The target is a transglycosylase SLT domain-containing protein from Gammaproteobacteria, possibly a single domain of it: MNESQISAIATRCAAEHGIPLPILLGVIQVESGDSTWASRYEAHYRWTVNARTGRPLTLTATQARAGRAPDGFPAPDAGEVGYFSTADTEYVHQKTSWGAMQVIGAVAREHGFMHELPMLCDPQYGIDIGARHLARLHDRFGAQHGWAGALDAYNDGTARIERPVDYPHKVARTSPDAKALIFPKPDRAA

The starting design is a 63-residue minibinder: MEEYTEEEIEEEAEALAQYLYRFPDLDEDDLKEAAKKMLKEFDSPEDQNLFLETFFKTIEELQ

The two are predicted to dock like this:
Amino acid sequence: MNESQISAIATRCAAEHGIPLPILLGVIQVESGDSTWASRYEAHYRWTVNARTGRPLTLTATQARAGRAPDGFPAPDAGEVGYFSTADTEYVHQKTSWGAMQVIGAVAREHGFMHELPMLCDPQYGIDIGARHLARLHDRFGAQHGWAGALDAYNDGTARIERPVDYPHKVARTSPDAKALIFPKPDRAA
Amino acid sequence: MEEYTEEEIEEEAEALAQYLYRFPDLDEDDLKEAAKKMLKEFDSPEDQNLFLETFFKTIEELQ
């Protein structure tokens, strides 16, 4: 898929999910640099989802480091999803960042994405889910912390504005039109 | 070795609270169950109390 097709998808997803397009394009550039087939295993990621219920299923630090699913970790129900998987495959796929926006597989499950997780490398799915997630993070954390908080949470799972954070600044540098949206100037009445 | 500083316990509690806050449909019982499951990581009642206090304080602050 070429750069103009990715841009068209991002434009549609930004409009559909209420994301400023410069922010969405900045995330795509920072996360993949135009590589739609990028994948990265996140060995420490603990925030997994029960693929059968859609509810949180947190791993302990030991379980995350184990490199294989703990006993009872659910794989998707083959009769429901139309494909076969294993607990180990689901564990690894949920702990992997996929595609143009590097959507972590567990995050896709948070949003009800039940296809095979490598399908997030198709930008039509990956950018849609990534934009949906950014919108949710802005909805949950944006009132107090703006887009900087939403972007911080997108990168590391928590919105921590009290310490220096690199990711919102990376997005602003690669997408200058996003900078004023991420870091708005104070009101002049102050 | 599973020794935790107070700061690490607070960070664990805050991280869990923010993770769970991403889910729109969790009720109070779901939050309590998730916290209870994580308490198994801590041996001392003092560490468990700090975890729970920080967790529910973070939940209140996010709402």
């Amino acid at each position: 898929m070429n750069e103009s097709q990715i841009s068209a998808i991002a434009t549609r997803c930004a409009a559909e999910h209420g994301i400023p397009l410069p922010i969405l394009l900045g995330v795509i550039q920072v996360e993949s640099g135009d590589s739609t087939w990028a994948s990265r295993y996140e060995a420490h990621y603990r925030w997994t989802v029960n693929a059968r219920t859609g509810r949180p299923l947190t791993l302990t630090a030991t379980q995350a480091r184990a490199g294989r699913a703990p006993d009872g970790f659910p794989a998707p129900d083959a009769g429901e999803v139309g494909y076969f998987s294993t607990a180990d495959t689901e564990y690894v796929h949920q702990k992997t960042s996929w595609g143009a926006m590097q959507v972590i597989g567990a995050v896709a499950r948070e949003h009800g994405f039940m296809h095979e997780l490598p399908m997030l490398c198709d930008p039509q799915y990956g950018i849609d889910i990534g934009a949906r997630h950014l919108a949710r993070l802005h909805d949950r954390f944006g009132a107090q912390h703006g887009w900087a908080g939403a972007l911080d949470a997108y990168n590391d799972g928590t919105a921590r504005i009290e310490r220096p954070v690199d990711y919102p600044h990376k997005v602003a540098r690669t997408s200058p039109d996003a900078k004023a949206l991420i870091f708005p100037k104070p009101d002049r009445a102050a | 070795m599973e020794e935790y500083t107070e700061e690490e316990i607070e960070e664990e509690a805050e991280a869990l609270a923010q993770y769970l806050y991403r889910f729109p449909d969790l009720d109070e019982d779901d939050l309590k169950e998730a916290a209870k499951k994580m308490l198994k990581e801590f041996d001392s009642p003092e560490d468990q109390n700090l975890f729970l206090e920080t967790f529910f304080k973070t939940i209140e602050e996010l709402q």

The site combines a target loop bearing Trp47, Pro56 and Thr58 with a helical surface bearing Glu110, Arg140 and Phe141. The binder meets it mainly through the first two of its three helices. All structures and outcomes here are computed predictions, and none is measured.

Each trial alters the incumbent, the best design so far. Mutated residues always belong to the binder, and the partners they touch to the target.

## Trial 1

Glutamate 2 changes to methionine and tyrosine 21 to phenylalanine. Glu2, near the chain's start, has no steady partner, while Tyr21 in helix 1 rests against Arg140 and Phe141.

One would expect this variant to bind about as tightly as the starting design, which is retained. Phe21 keeps the same contacts, including a backbone hydrogen bond to Arg140, so the hydroxyl appears dispensable.

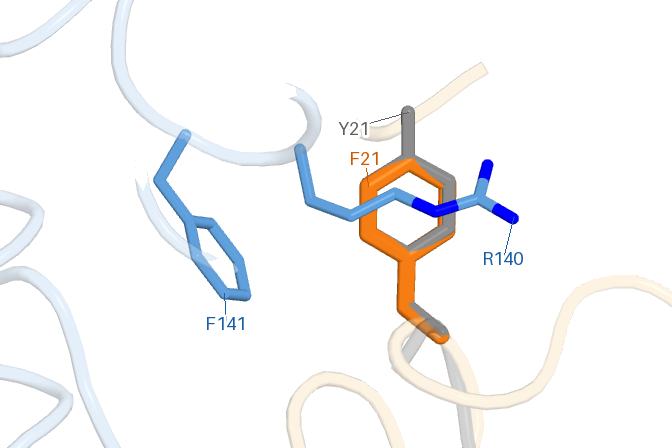
Tyrosine 21 (gray) to phenylalanine (orange), beside target Arg140 and Phe141 (blue). Dashes in these pictures mark polar contacts in a single prediction; the text goes by what most predictions agree on, which may be fewer bonds.

## Trial 2

In helix 1, glutamate 12 changes to glutamine and glutamine 18 to tyrosine. Glu12 forms a salt bridge with Arg46; Gln18 touches Phe141 and Thr158 and hydrogen-bonds to the Ala159 backbone.

Predicted affinity is higher, and both mutations are kept. Gln12 holds Arg46 through a hydrogen bond, while Tyr18 lies against Phe141, Thr158 and Ala159. Its broad ring may cover this patch better, though either mutation could be responsible.

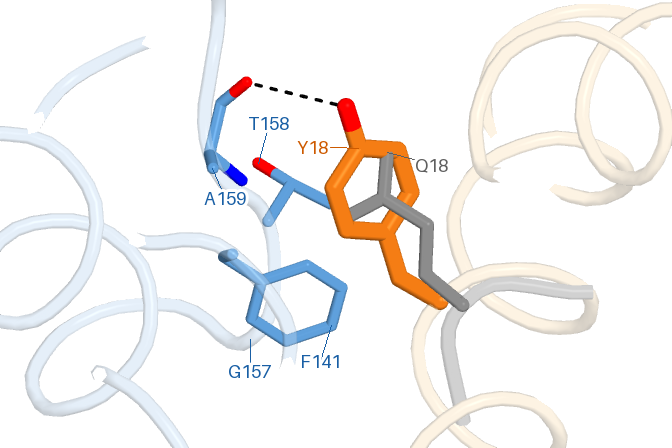
Glutamine 18 to tyrosine, with target Phe141, Thr158 and Ala159.

## Trial 3

The mutations are tyrosine 18 to leucine, at the Phe141 patch, and aspartate 30 to glutamate, where helix 2 forms a salt bridge with Arg55.

The calculation suggests essentially unchanged binding, so the incumbent stays. Leu18 reaches only Phe141, but Glu30 keeps the bridge and also lies along Arg55. Gains around that arginine may offset the missing ring.

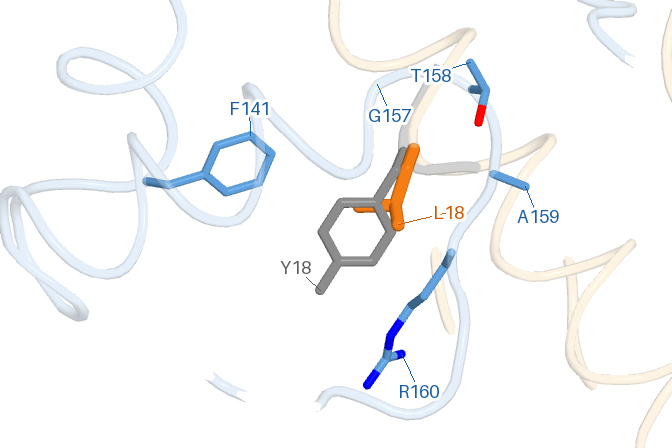
Tyrosine 18 to leucine, with target Phe141 and Gly157 through Arg160.

## Trial 4

Glutamate 2 changes to methionine and leucine 62 to phenylalanine. In this incumbent Glu2 pairs with Arg65, and Leu62 in helix 3 touches Phe141.

So altered, the binder is predicted to fall far short of the incumbent. It cannot be placed reliably on the target, so contacts cannot show whether the lost charge or the added bulk matters.

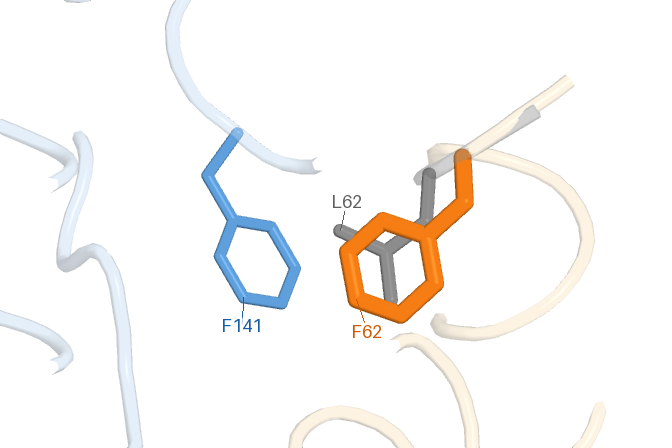
Leucine 62 to phenylalanine near target Phe141, overlaid on the earlier design's pose.

## Trial 5

Glutamine 12 returns to glutamate, lysine 40 changes to tyrosine, and leucine 62 to valine. The old residues contact Arg46, Thr60 and Phe141, respectively.

This variant would be expected to bind more weakly than the incumbent. Glu12 regains its salt bridge, but neither Tyr40 nor the shorter Val62 finds a steady partner. The lost packing may outweigh the restored charge pair.

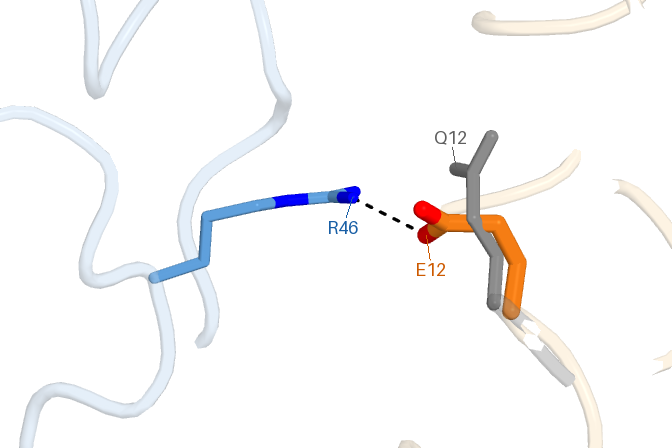
Glutamine 12 to glutamate, beside target Arg46.

## Trial 6

Tyrosines 19 and 21 both change to phenylalanine. Tyr19 in helix 1 sits against Trp47, Pro56 and Thr58 and hydrogen-bonds to the Thr48 backbone; Tyr21 meets Arg140 and Phe141.

Modelled affinity rises, and the variant becomes the incumbent. Phe19 keeps Trp47 and Pro56 without the hydrogen bond, and Phe21 preserves its predecessor's contacts. Plain rings may be cheaper to bury, having no hydroxyl to strip of water. Trial 1 points toward position 19 as the source, without isolating it.

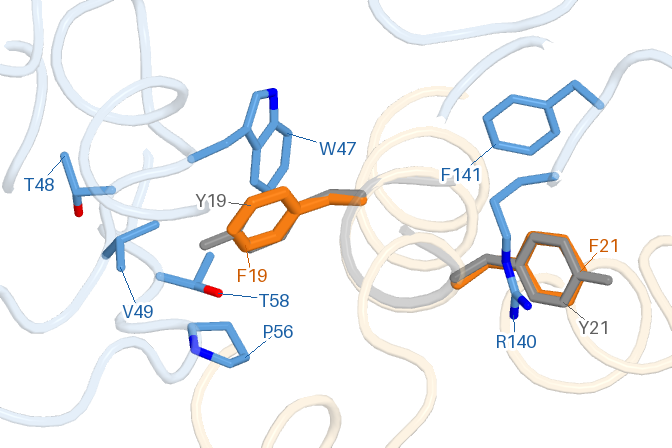
Tyrosines 19 and 21 to phenylalanine, with target Trp47, Pro56, Arg140 and Phe141.

## Trial 7

Tyrosine 18 changes to lysine, phenylalanine 19 to asparagine, and methionine 38 to phenylalanine. Tyr18 covers the Phe141 patch, Phe19 spans Trp47 and Pro56, and Met38 in helix 2 touches Thr58 and Thr60.

The calculation indicates much poorer binding. Lys18 only grazes Phe141, Asn19 loses Pro56, and Phe38 trades Thr60 for Arg46. Placing polar groups against nonpolar surfaces probably contributes to the loss.

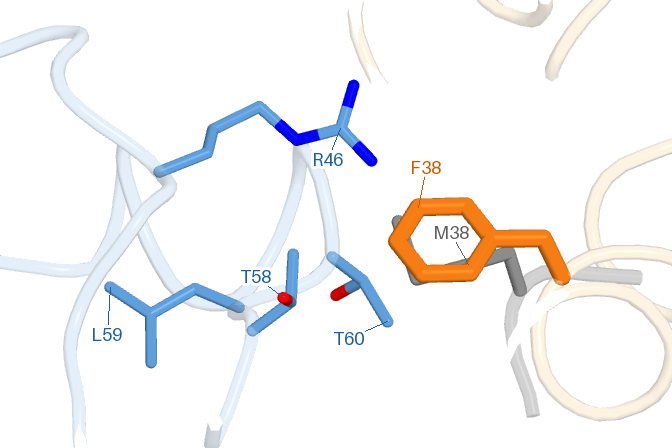
Methionine 38 to phenylalanine, with target Arg46, Thr58 and Thr60.

## Trial 8

The mutations are glutamate 2 to lysine and leucine 16 to valine. Glu2 pairs with Arg65, while Leu16 in helix 1 contacts Trp47 and Thr58.

With these in place, the binder is predicted to underperform the incumbent. Lys2 has no steady contact, and Val16 retains only Trp47. Both the charge reversal near an arginine and the shorter reach of valine are plausible costs.

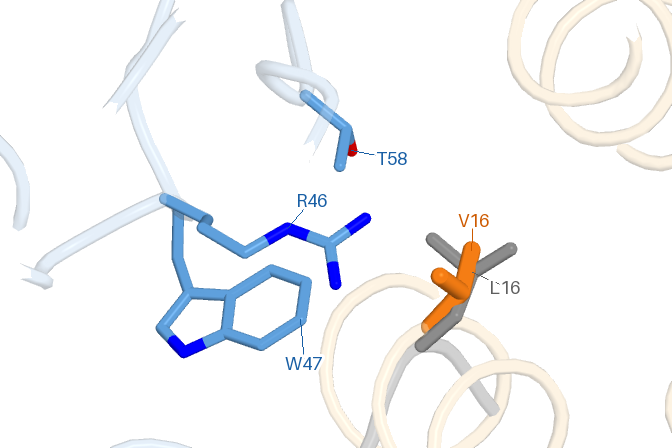
Leucine 16 to valine, with target Arg46, Trp47 and Thr58.

## Trial 9

Leucine 16 changes to histidine, alanine 34 to methionine, and lysine 37 to glutamate. Leu16 lies against Trp47 and Thr58; in helix 2, Ala34 lacks a steady partner and Lys37 just brushes Thr60.

One would expect tighter binding, and all three mutations are carried forward. His16 hydrogen-bonds to Thr58, Met34 reaches Pro56, and Glu37 makes no lasting contact. The binder's Glu41 also gains a hydrogen bond to the backbone of target Thr62. Added polar pairing and fuller cover of the proline may share the credit.

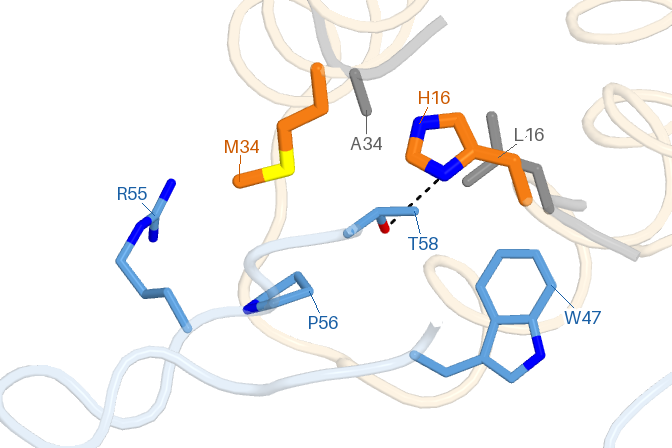
Leucine 16 to histidine and alanine 34 to methionine, with target Trp47, Pro56 and Thr58.

## Trial 10

In helix 2, glutamate 28 changes to arginine and methionine 38 to phenylalanine. Glu28 has no regular partner, whereas Met38 spans Thr58 and Thr60.

Computed affinity is lower than the incumbent's. Arg28 stays unengaged, Phe38 touches only Thr58, and the binder's His16 leaves Thr58 for Trp47. A rigid ring may disturb neighbours that flexible methionine accommodates.

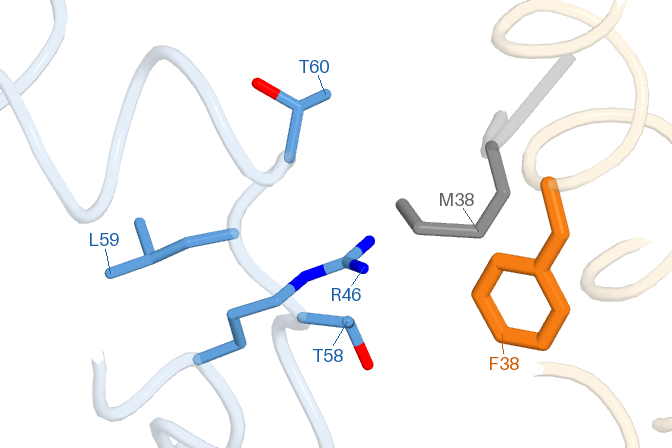
Methionine 38 to phenylalanine, near target Arg46 and Thr58 through Thr60.

## Trial 11

Alanine 15 changes to valine, phenylalanine 19 to leucine, and proline 24 to tryptophan. Ala15 and Phe19 share Trp47, Phe19 also meets Pro56, and Pro24, in the loop after helix 1, grazes Arg140.

Modelling suggests far poorer binding and yields no trustworthy arrangement of the complex. Crowding at Trp47, loss of the ring or an altered loop could each matter, but there are no contacts to judge by.

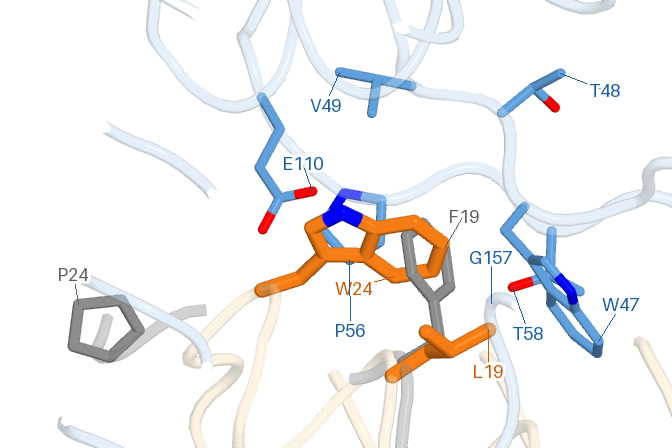
Phenylalanine 19 to leucine and proline 24 to tryptophan, overlaid on the earlier design's pose, with target Trp47, Pro56 and Glu110.

## Trial 12

Lysine 36 changes to glutamate and methionine 38 to phenylalanine. Lys36 makes no steady contact, while Met38 rests on Thr58 and Thr60.

Carrying this pair, the binder is predicted to trail the incumbent. Glu36 finds no partner, Phe38 keeps only Thr58, and target Thr60 loses its contact with binder Lys40 and its hydrogen bond to binder Glu41. The echo of trial 10, with a different companion mutation, makes Phe38 the likely cause.

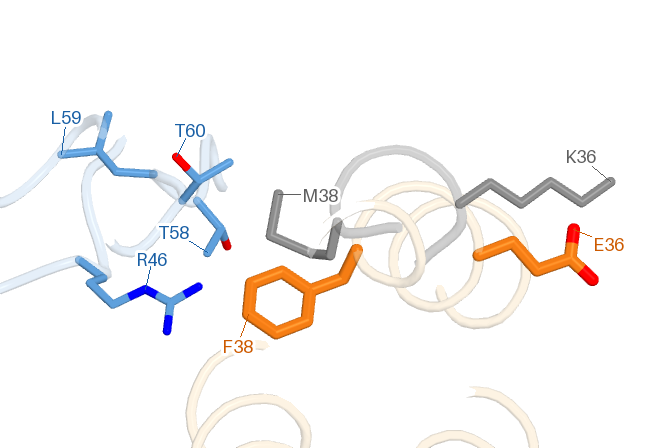
Methionine 38 to phenylalanine and lysine 36 to glutamate, with target Arg46, Thr58 and Thr60.

## Trial 13

The mutations are aspartate 30 to tyrosine and glutamate 41 to asparagine. Asp30 pairs with Arg55. Glu41, late in helix 2, touches Ala61 and hydrogen-bonds to Thr60 and Thr62, including the latter's backbone.

The variant would be expected to bind much more weakly. Tyr30 lies against Arg55 and Pro56 and bonds to the proline's backbone, while Asn41 merely touches Thr60. The new contacts apparently cannot replace the salt bridge and hydrogen bonds that the carboxylates supply.

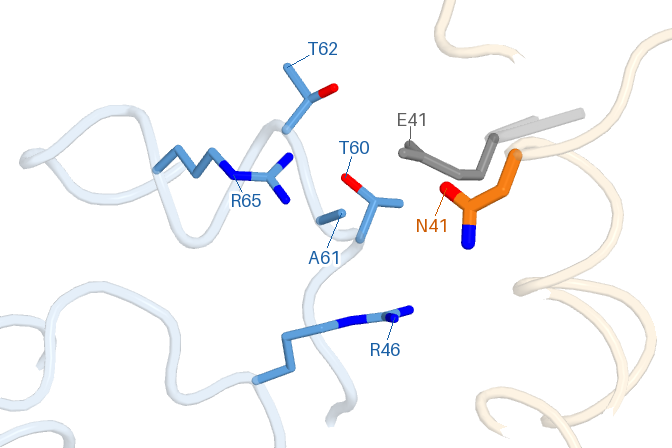
Glutamate 41 to asparagine, with target Thr60, Ala61 and Thr62.

## Trial 14

Lysine 40 changes to arginine and glutamate 41 to phenylalanine. Lys40 leans on Thr60, beside the hydrogen bonds from Glu41 to Thr60 and Thr62.

Predicted affinity is far below the incumbent's. Arg40 scarcely reaches Thr60, and Phe41 touches it without hydrogen bonding. Together with trial 13, this suggests that position 41 needs both length and a good acceptor, though neither trial changes it alone.

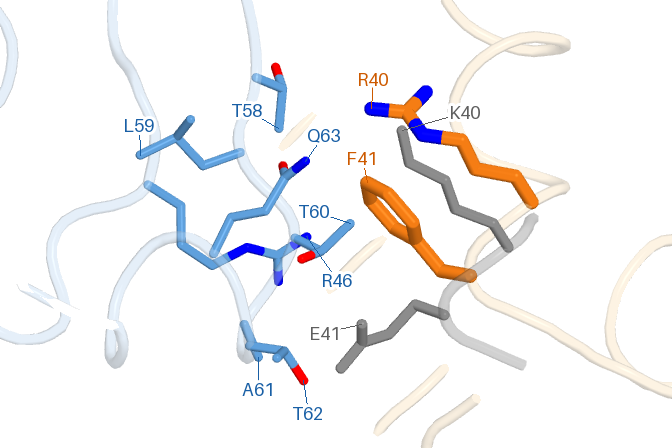
Glutamate 41 to phenylalanine and lysine 40 to arginine, with target Thr58 through Gln63.

## Trial 15

In helix 1, glutamate 11 changes to tryptophan and leucine 20 to isoleucine. Glu11 brushes Arg160, and Leu20 sits against Pro56.

The calculation points to poorer binding. Trp11 only skims Arg163, Ile20 keeps Pro56, and the binder's Glu41 loses its bond to the Thr62 backbone. These modest shifts do not clearly explain the result.

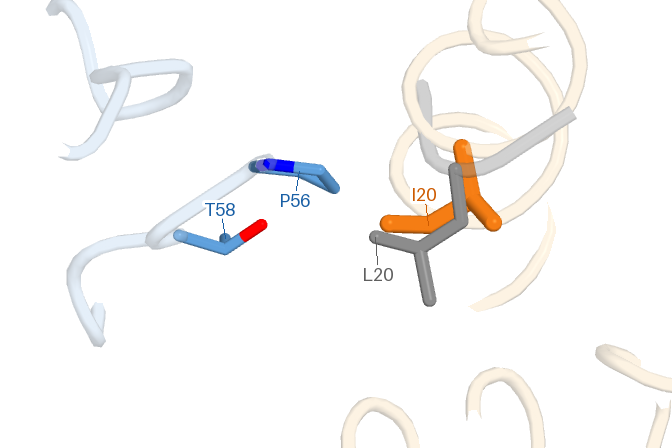
Leucine 20 to isoleucine, with target Pro56 and Thr58.

## Trial 16

Phenylalanine 19 changes to leucine and phenylalanine 21 to tyrosine. The first ring contacts Trp47 and Pro56, the second Arg140 and Phe141.

With both mutations, the binder is predicted to fare far worse than the incumbent. Leu19 loses Trp47 and only grazes Pro56 and Thr58, while Tyr21 loses Phe141. The binder's His16 and Leu20 also release the target loop. Since earlier designs tolerate Tyr21, the missing ring at position 19 is the likelier cause.

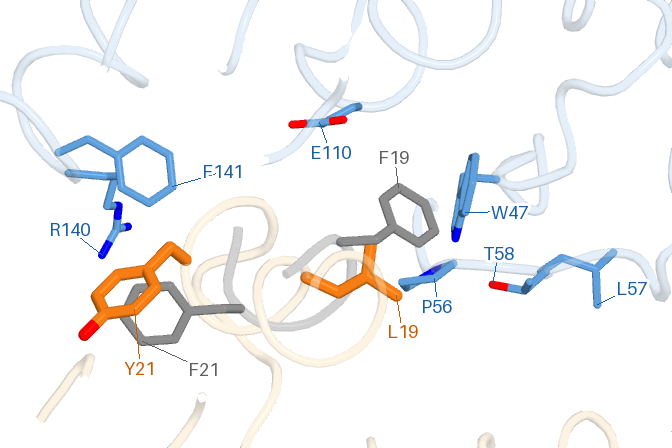
Phenylalanine 19 to leucine and phenylalanine 21 to tyrosine, with target Trp47, Pro56, Arg140 and Phe141.

## Trial 17

Arginine 22 changes to asparagine and lysine 40 to arginine. Arg22, at the end of helix 1, forms a salt bridge with Glu110 and lies against His133; Lys40 touches Thr60.

One would expect weaker binding than the incumbent's. Asn22 hydrogen-bonds to Glu110 and Arg140, and Arg40 keeps Thr60. A short, neutral amide probably cannot replace the reach and charge of Arg22.

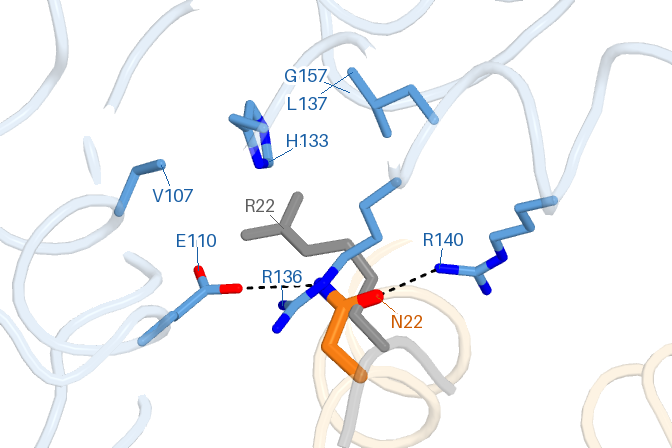
Arginine 22 to asparagine, with target Glu110, His133 and Arg140.

## The resulting design

The best design is the variant from trial 9, predicted to bind far better than the start: MEEYTEEEIEEQAEAHAYFLFRFPDLDEDDLKEMAKEMLKEFDSPEDQNLFLETFFKTIEELQ

It carries the new residues Gln12, His16, Tyr18, Phe19, Phe21, Met34 and Glu37, and its interface is modelled with confidence.

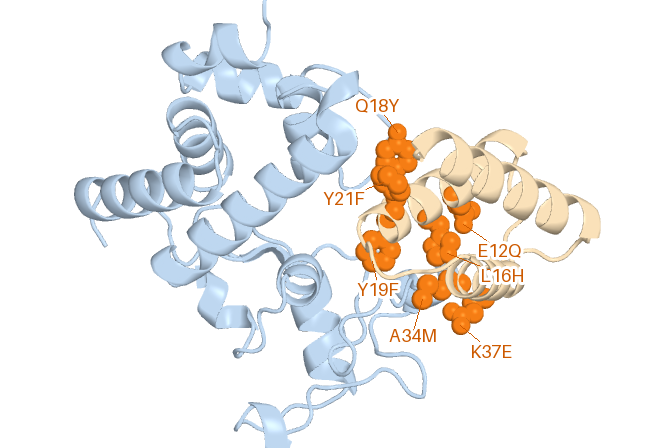
The final complex, with the target pale blue, the binder pale orange and side chains that differ from the start as orange spheres.

## What the target wants

Because mutations come in groups, preferences at single positions remain inferences. The predictions favor a nonpolar centre, with binder Phe19 spanning target Trp47 and Pro56, and binder Leu20, Phe23, Leu26 and Met34 gathered around that proline. Target Phe141 is well served by rings at binder positions 18 and 21 and leucine at 62, although leucine at 18 is tolerated alongside Glu30.

Around this centre, the predictions favor well-matched polar groups. Binder His16 and Glu41 hydrogen-bond to the target loop's threonines, with flexible Met38 alongside. Binder Arg22 answers target Glu110, while binder Glu2 and Asp30 pair with target Arg65 and Arg55. For target Arg46, a neutral glutamine at binder position 12 appears sufficient.

The changes to avoid, by the same predictions, are removing the ring at binder position 19, introducing phenylalanine at 38, and giving up the paired charges or the hydrogen bonds of Glu41. Aromatic side chains seem to suit this target where they meet its rings, and to be a poor exchange where they displace a polar partnership.